A binder at this site has to cover nonpolar side chains set among charged ones. The target, a DUF982 domain-containing protein from Phyllobacterium zundukense, offers a largely helical surface where valine, leucine and methionine lie beside glutamates and arginines, which need either water or polar partners.

Target sequence: MRNRPFPYVTIMTERVGRMHNVSSVEEAAEWLVMYWPRKHGEKLEAARRACLDCLEGTVTCTAARDAFIDAAKEADIYIRQQKV

Starting binder, a 93-residue helical miniprotein: PSLPELIEHLKGLGPAMLKAIPDVAKMPPKEREVNTRLLVHLHKNYKLNFRDIKRMMKRAVAAGDMPRQTYLDNKRYFRKMIRRIRRELKKLN

All structures and outcomes here are computed rather than measured, with each swap judged by how a structure predictor rates the interface. Every step is compared with the baseline, the best design so far, and only improvements are carried forward.

## Step 1: His9

Arginine goes in place of His9, which sits in the binder's first helix and hydrogen-bonds to target Glu27. Predicted affinity is about the same. Arginine rests against Glu27 without that bond, while binder Glu33 gains a salt bridge to target Arg49, so gain and loss may cancel.

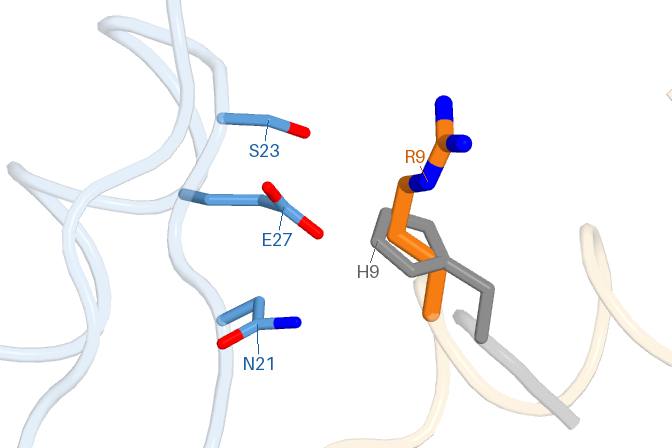
Arginine (orange) in place of His9 (gray), with target Asn21, Ser23 and Glu27 (blue). Throughout, dashed lines are the polar contacts of just the one model drawn; the text goes by what most predictions agree on, which may be fewer bonds.

## Step 2: Leu38

Leu38, in the binder's second helix, nestles among target Val33, Arg48, Cys51 and Leu52. Aspartate in its place is predicted to be severely damaging. No reliable binding pose emerges, probably because a short, charged side chain is costly to bury in this largely nonpolar pocket.

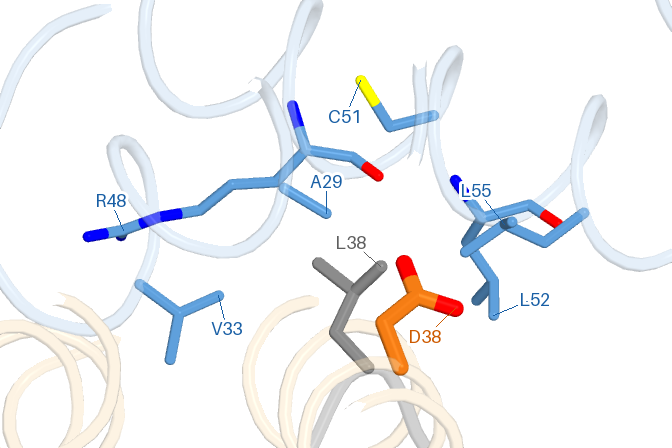
Aspartate in place of Leu38, overlaid on the earlier pose, with target Val33, Arg48, Cys51 and Leu52.

## Step 3: Ile85

Leucine goes in place of Ile85, a third-helix residue touching target Met34. The swap comes out ahead in the prediction and joins the baseline. Leucine touches the same methionine, so its different branching may simply fit better.

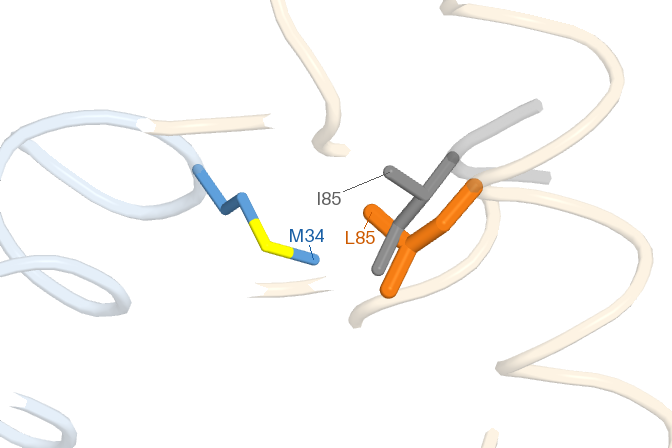
Leucine in place of Ile85, beside target Met34.

## Step 4: Leu10

Isoleucine goes in place of Leu10, a first-helix residue with no consistent target contact. Predicted affinity is higher, and the swap is kept. Isoleucine makes no lasting contact either, but the binder shifts. Its Ala16 now meets target Met34 and Tyr35, its Leu13 moves from target Trp31 and Tyr35 to Glu30, and its Asn45 leaves target Glu26. Altered packing within the binder may reseat the first helix.

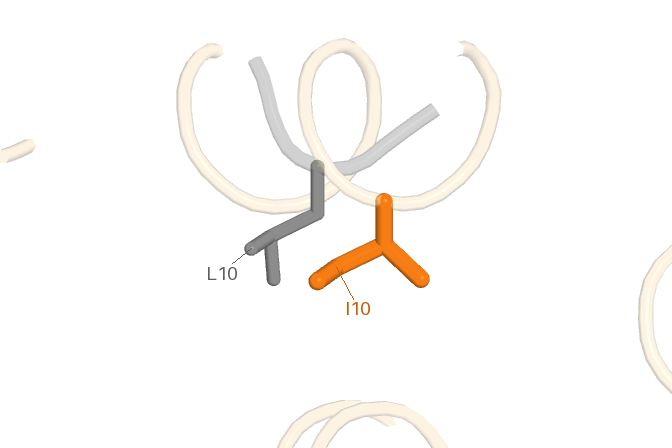
Isoleucine in place of Leu10, with the old binder overlaid on the new pose.

## Step 5: Ala16

Binder Ala16 now lies against target Met34 and Tyr35. With valine in its place, predicted affinity is much lower. Valine meets target Arg15 in a shifted pose. Binder Leu13 loses target Glu30, although binder Tyr46 picks it up and binder Ile21 reaches Met34. The original spot probably has too little room for a branched side chain.

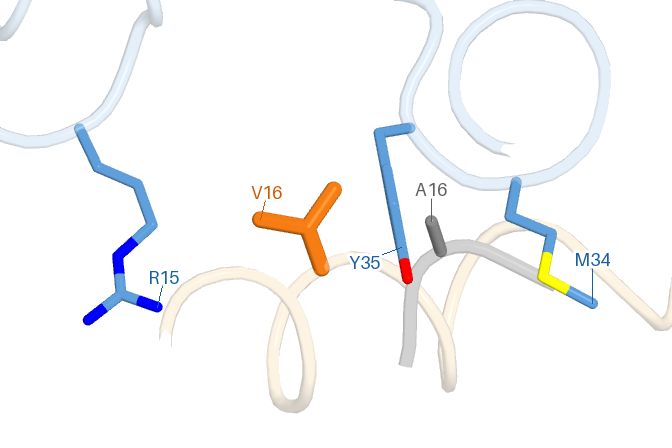
Valine in place of Ala16, the old binder overlaid on the new pose, with target Arg15, Met34 and Tyr35.

## Step 6: Leu38

Glutamine goes in place of Leu38, the occupant of the target's Val33, Arg48, Cys51 and Leu52 pocket. It comes out far behind in the prediction. Glutamine touches target Ala29, Val33 and Leu52 but loses Arg48 and Cys51, suggesting that even an uncharged polar group suits the pocket poorly.

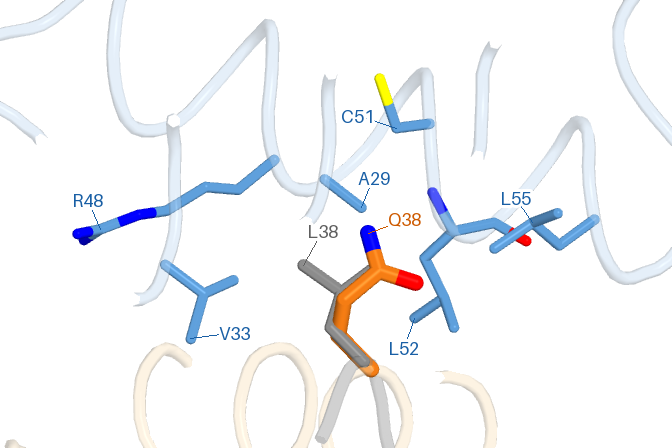
Glutamine in place of Leu38, with target Ala29, Val33, Arg48, Cys51 and Leu52.

## Step 7: Leu42

Leu42, on the binder's second helix, rests on target Ala29 and Glu30. Tryptophan in its place is expected to hurt badly. The ring contacts target Glu30 and Met34 but not Ala29, and binder Ala16 loses Met34. Its bulk may crowd the first helix's foothold.

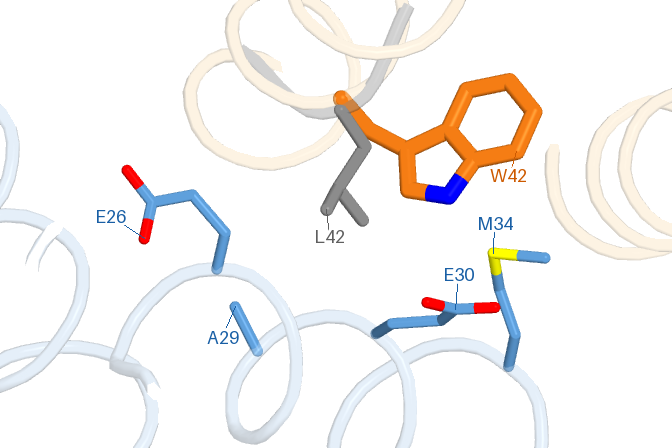
Tryptophan in place of Leu42, with target Ala29, Glu30 and Met34.

## Step 8: Leu38

Glutamate goes in place of Leu38, amid target Val33, Arg48, Cys51 and Leu52. The swap is predicted to be very harmful, and the binder cannot be placed with confidence. Any attraction to Arg48 apparently fails to repay the cost of burying a charge.

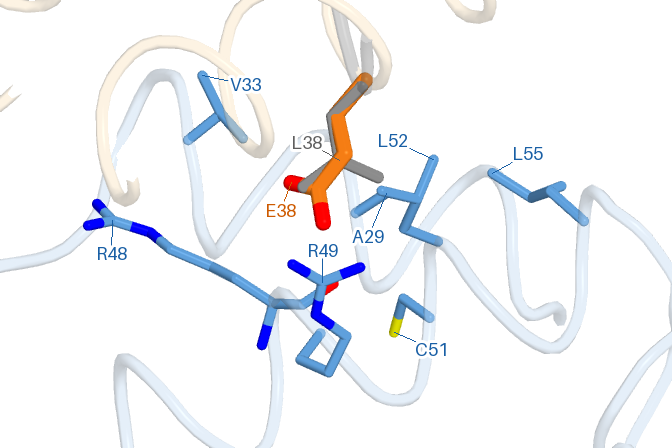
Glutamate in place of Leu38, overlaid on the earlier pose, with target Val33, Arg48, Cys51 and Leu52.

## Step 9: Met17

Tryptophan goes in place of Met17, which touches target Met34 from the first helix. Predicted affinity is far lower. The binder moves, putting tryptophan against target Glu14. Binder His9, Leu18 and Ile21 gain contacts, but Leu13 and Ala16 lose their hold on target Glu30, Met34 and Tyr35. The rigid ring probably cannot fit where methionine does.

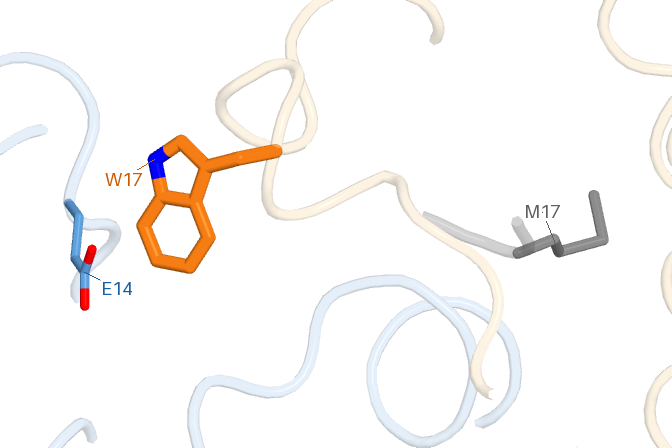
Tryptophan in place of Met17, the old binder overlaid on the new pose, with target Glu14.

## Step 10: Leu38

Tyrosine in place of Leu38 offers an aromatic ring to leucine's target partners, Val33, Arg48, Cys51 and Leu52. The design falls far behind in the prediction. Its pose is uncertain, and the likely trouble is a ring too large for the pocket, tipped with a polar hydroxyl.

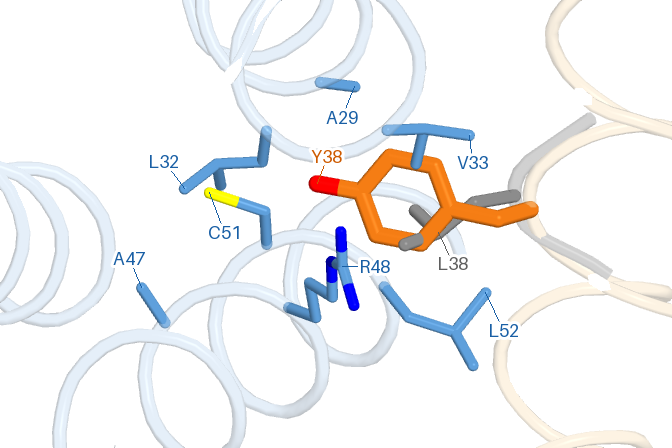
Tyrosine in place of Leu38, with target Val33, Arg48, Cys51 and Leu52.

## Step 11: Glu31

Glu31, in the binder's second helix, touches target Glu45 despite their like charges. Proline in its place is predicted to be highly damaging. Proline still touches Glu45, but the pose changes: binder Leu13 and Ala16 let go of target Glu30, Met34 and Tyr35, while binder Tyr46 takes up Glu30 and Arg84 meets Met34. Lacking a backbone amide hydrogen, proline may distort the helix.

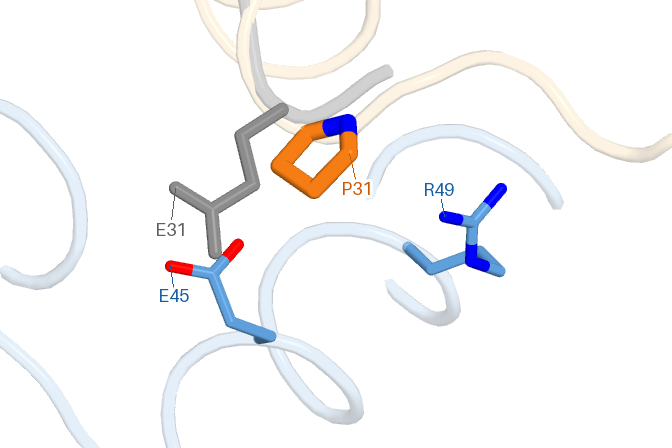
Proline in place of Glu31, with target Glu45 and Arg49.

## Step 12: Pro22

Glutamate goes in place of Pro22, a first-helix residue with no persistent target contact in this baseline. The swap is predicted to be harmless but brings no gain. Glutamate also finds no regular partner and probably stays in water, though binder Val34 loses touch with target Leu52.

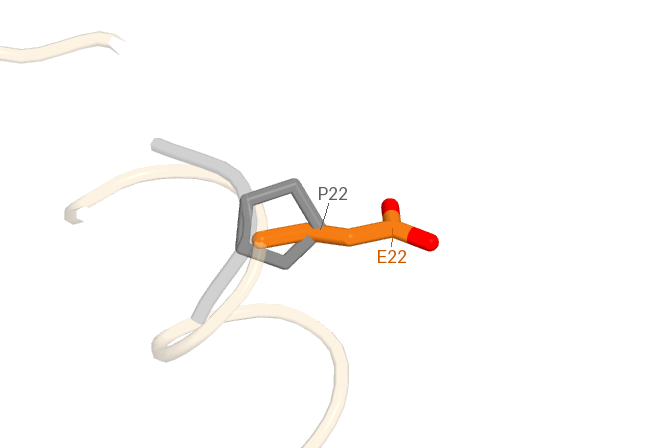
Glutamate in place of Pro22.

## Step 13: Met27

Met27, in a binder loop, only grazes target Arg48. Phenylalanine in its place leaves predicted affinity essentially unchanged. The ring meets target His40 and binder Asn45 regains target Glu26, but these contacts seem too peripheral to matter.

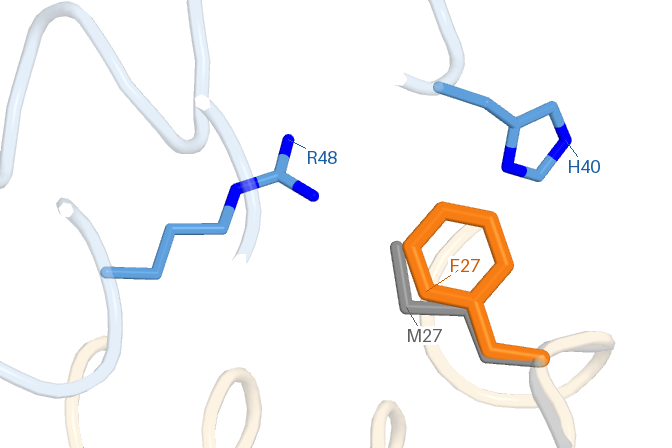
Phenylalanine in place of Met27, with target His40 and Arg48.

## Step 14: Leu42

Methionine goes in place of Leu42, which lies against target Ala29 and Glu30. Predicted affinity is much lower. Methionine keeps both partners and adds target Val33 and Met34, so the contacts do not explain the loss. Together with the tryptophan result, it suggests a preference for leucine's compact, branched shape.

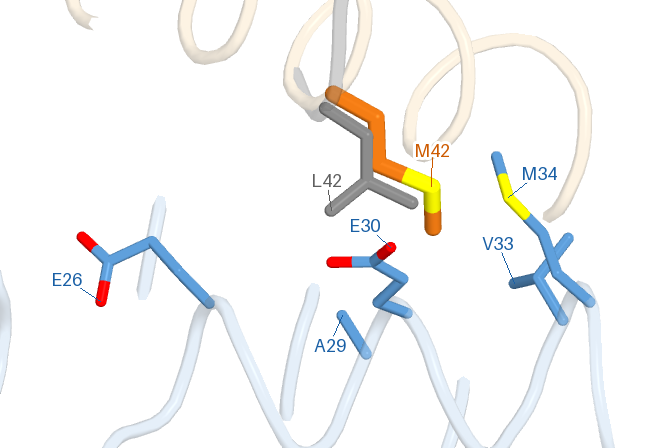
Methionine in place of Leu42, with target Ala29, Glu30, Val33 and Met34.

## Step 15: Met81

Alanine goes in place of Met81, a third-helix residue without a regular target partner. The swap is predicted to be advantageous and enters the baseline. Alanine has no such partner either, leaving the gain unexplained by contacts; the binder's helices may settle together differently.

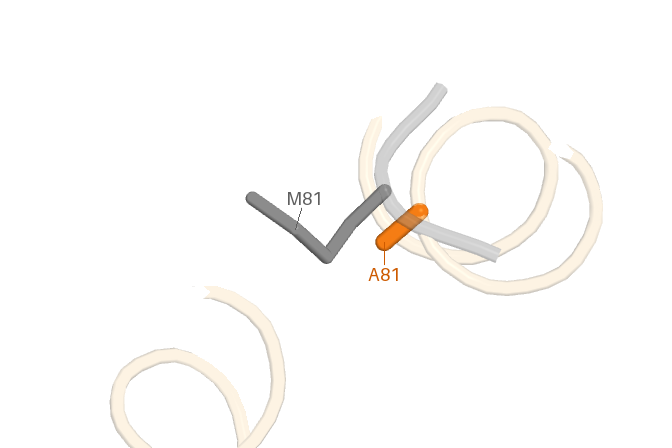
Alanine in place of Met81.

## Step 16: Glu31

Lysine in place of Glu31 reverses the charge of a residue touching target Glu45. It is predicted to be tolerated, with no clear benefit, so glutamate stays. Lysine touches Glu45 without forming a salt bridge. Charge seems to matter little here, which points to backbone geometry as proline's problem.

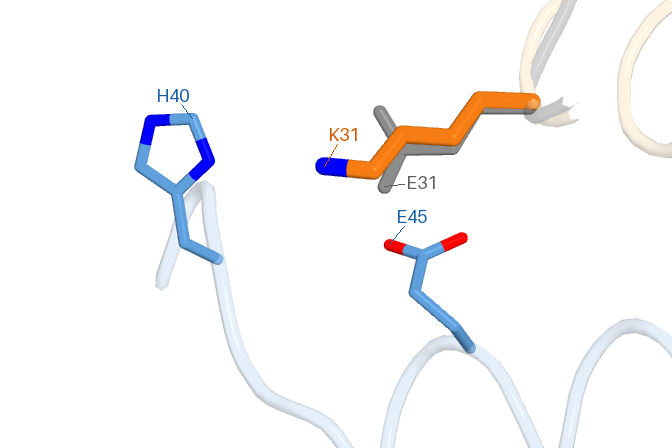
Lysine in place of Glu31, with target His40 and Glu45.

## What the predictions favor

The best design has isoleucine in place of Leu10, alanine in place of Met81 and leucine in place of Ile85. Its predicted affinity is far higher than the starting binder's, and its interface is modelled with confidence.

Final sequence: PSLPELIEHIKGLGPAMLKAIPDVAKMPPKEREVNTRLLVHLHKNYKLNFRDIKRMMKRAVAAGDMPRQTYLDNKRYFRKAIRRLRRELKKLN

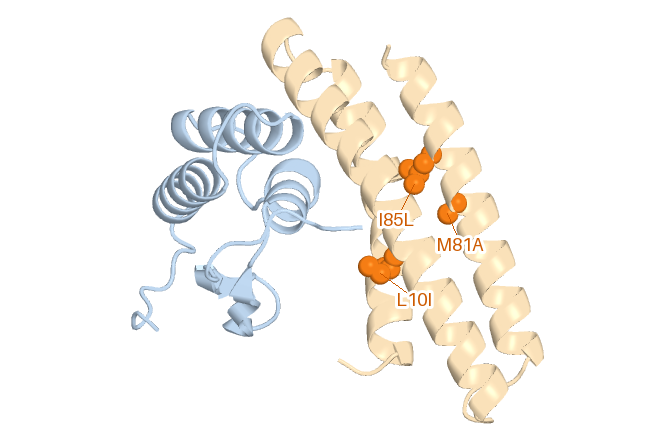
The final complex, with the target pale blue, the binder pale orange and the changed side chains as orange spheres.

The predictions favor an interface carried by the binder's second helix, with leucine at 38 in the target's Val33, Arg48, Cys51 and Leu52 pocket and leucine at 42 over target Ala29 and Glu30. Around them, binder Asn35 hydrogen-bonds to target Arg48, and binder Arg37 and His41 pair with target Glu56, though no swap tests these polar contacts. On the first helix, a small alanine at 16 and a flexible methionine at 17 suit the target's Met34 and Tyr35 patch, alongside binder Leu13.

The predicted gains come from nonpolar swaps outside these anchors, while new charges at binder positions 9, 22 and 31 make little difference. The predictions argue against acidic, polar or aromatic side chains at 38, longer or bulkier ones at 42, added bulk at 16 or 17, and proline at 31.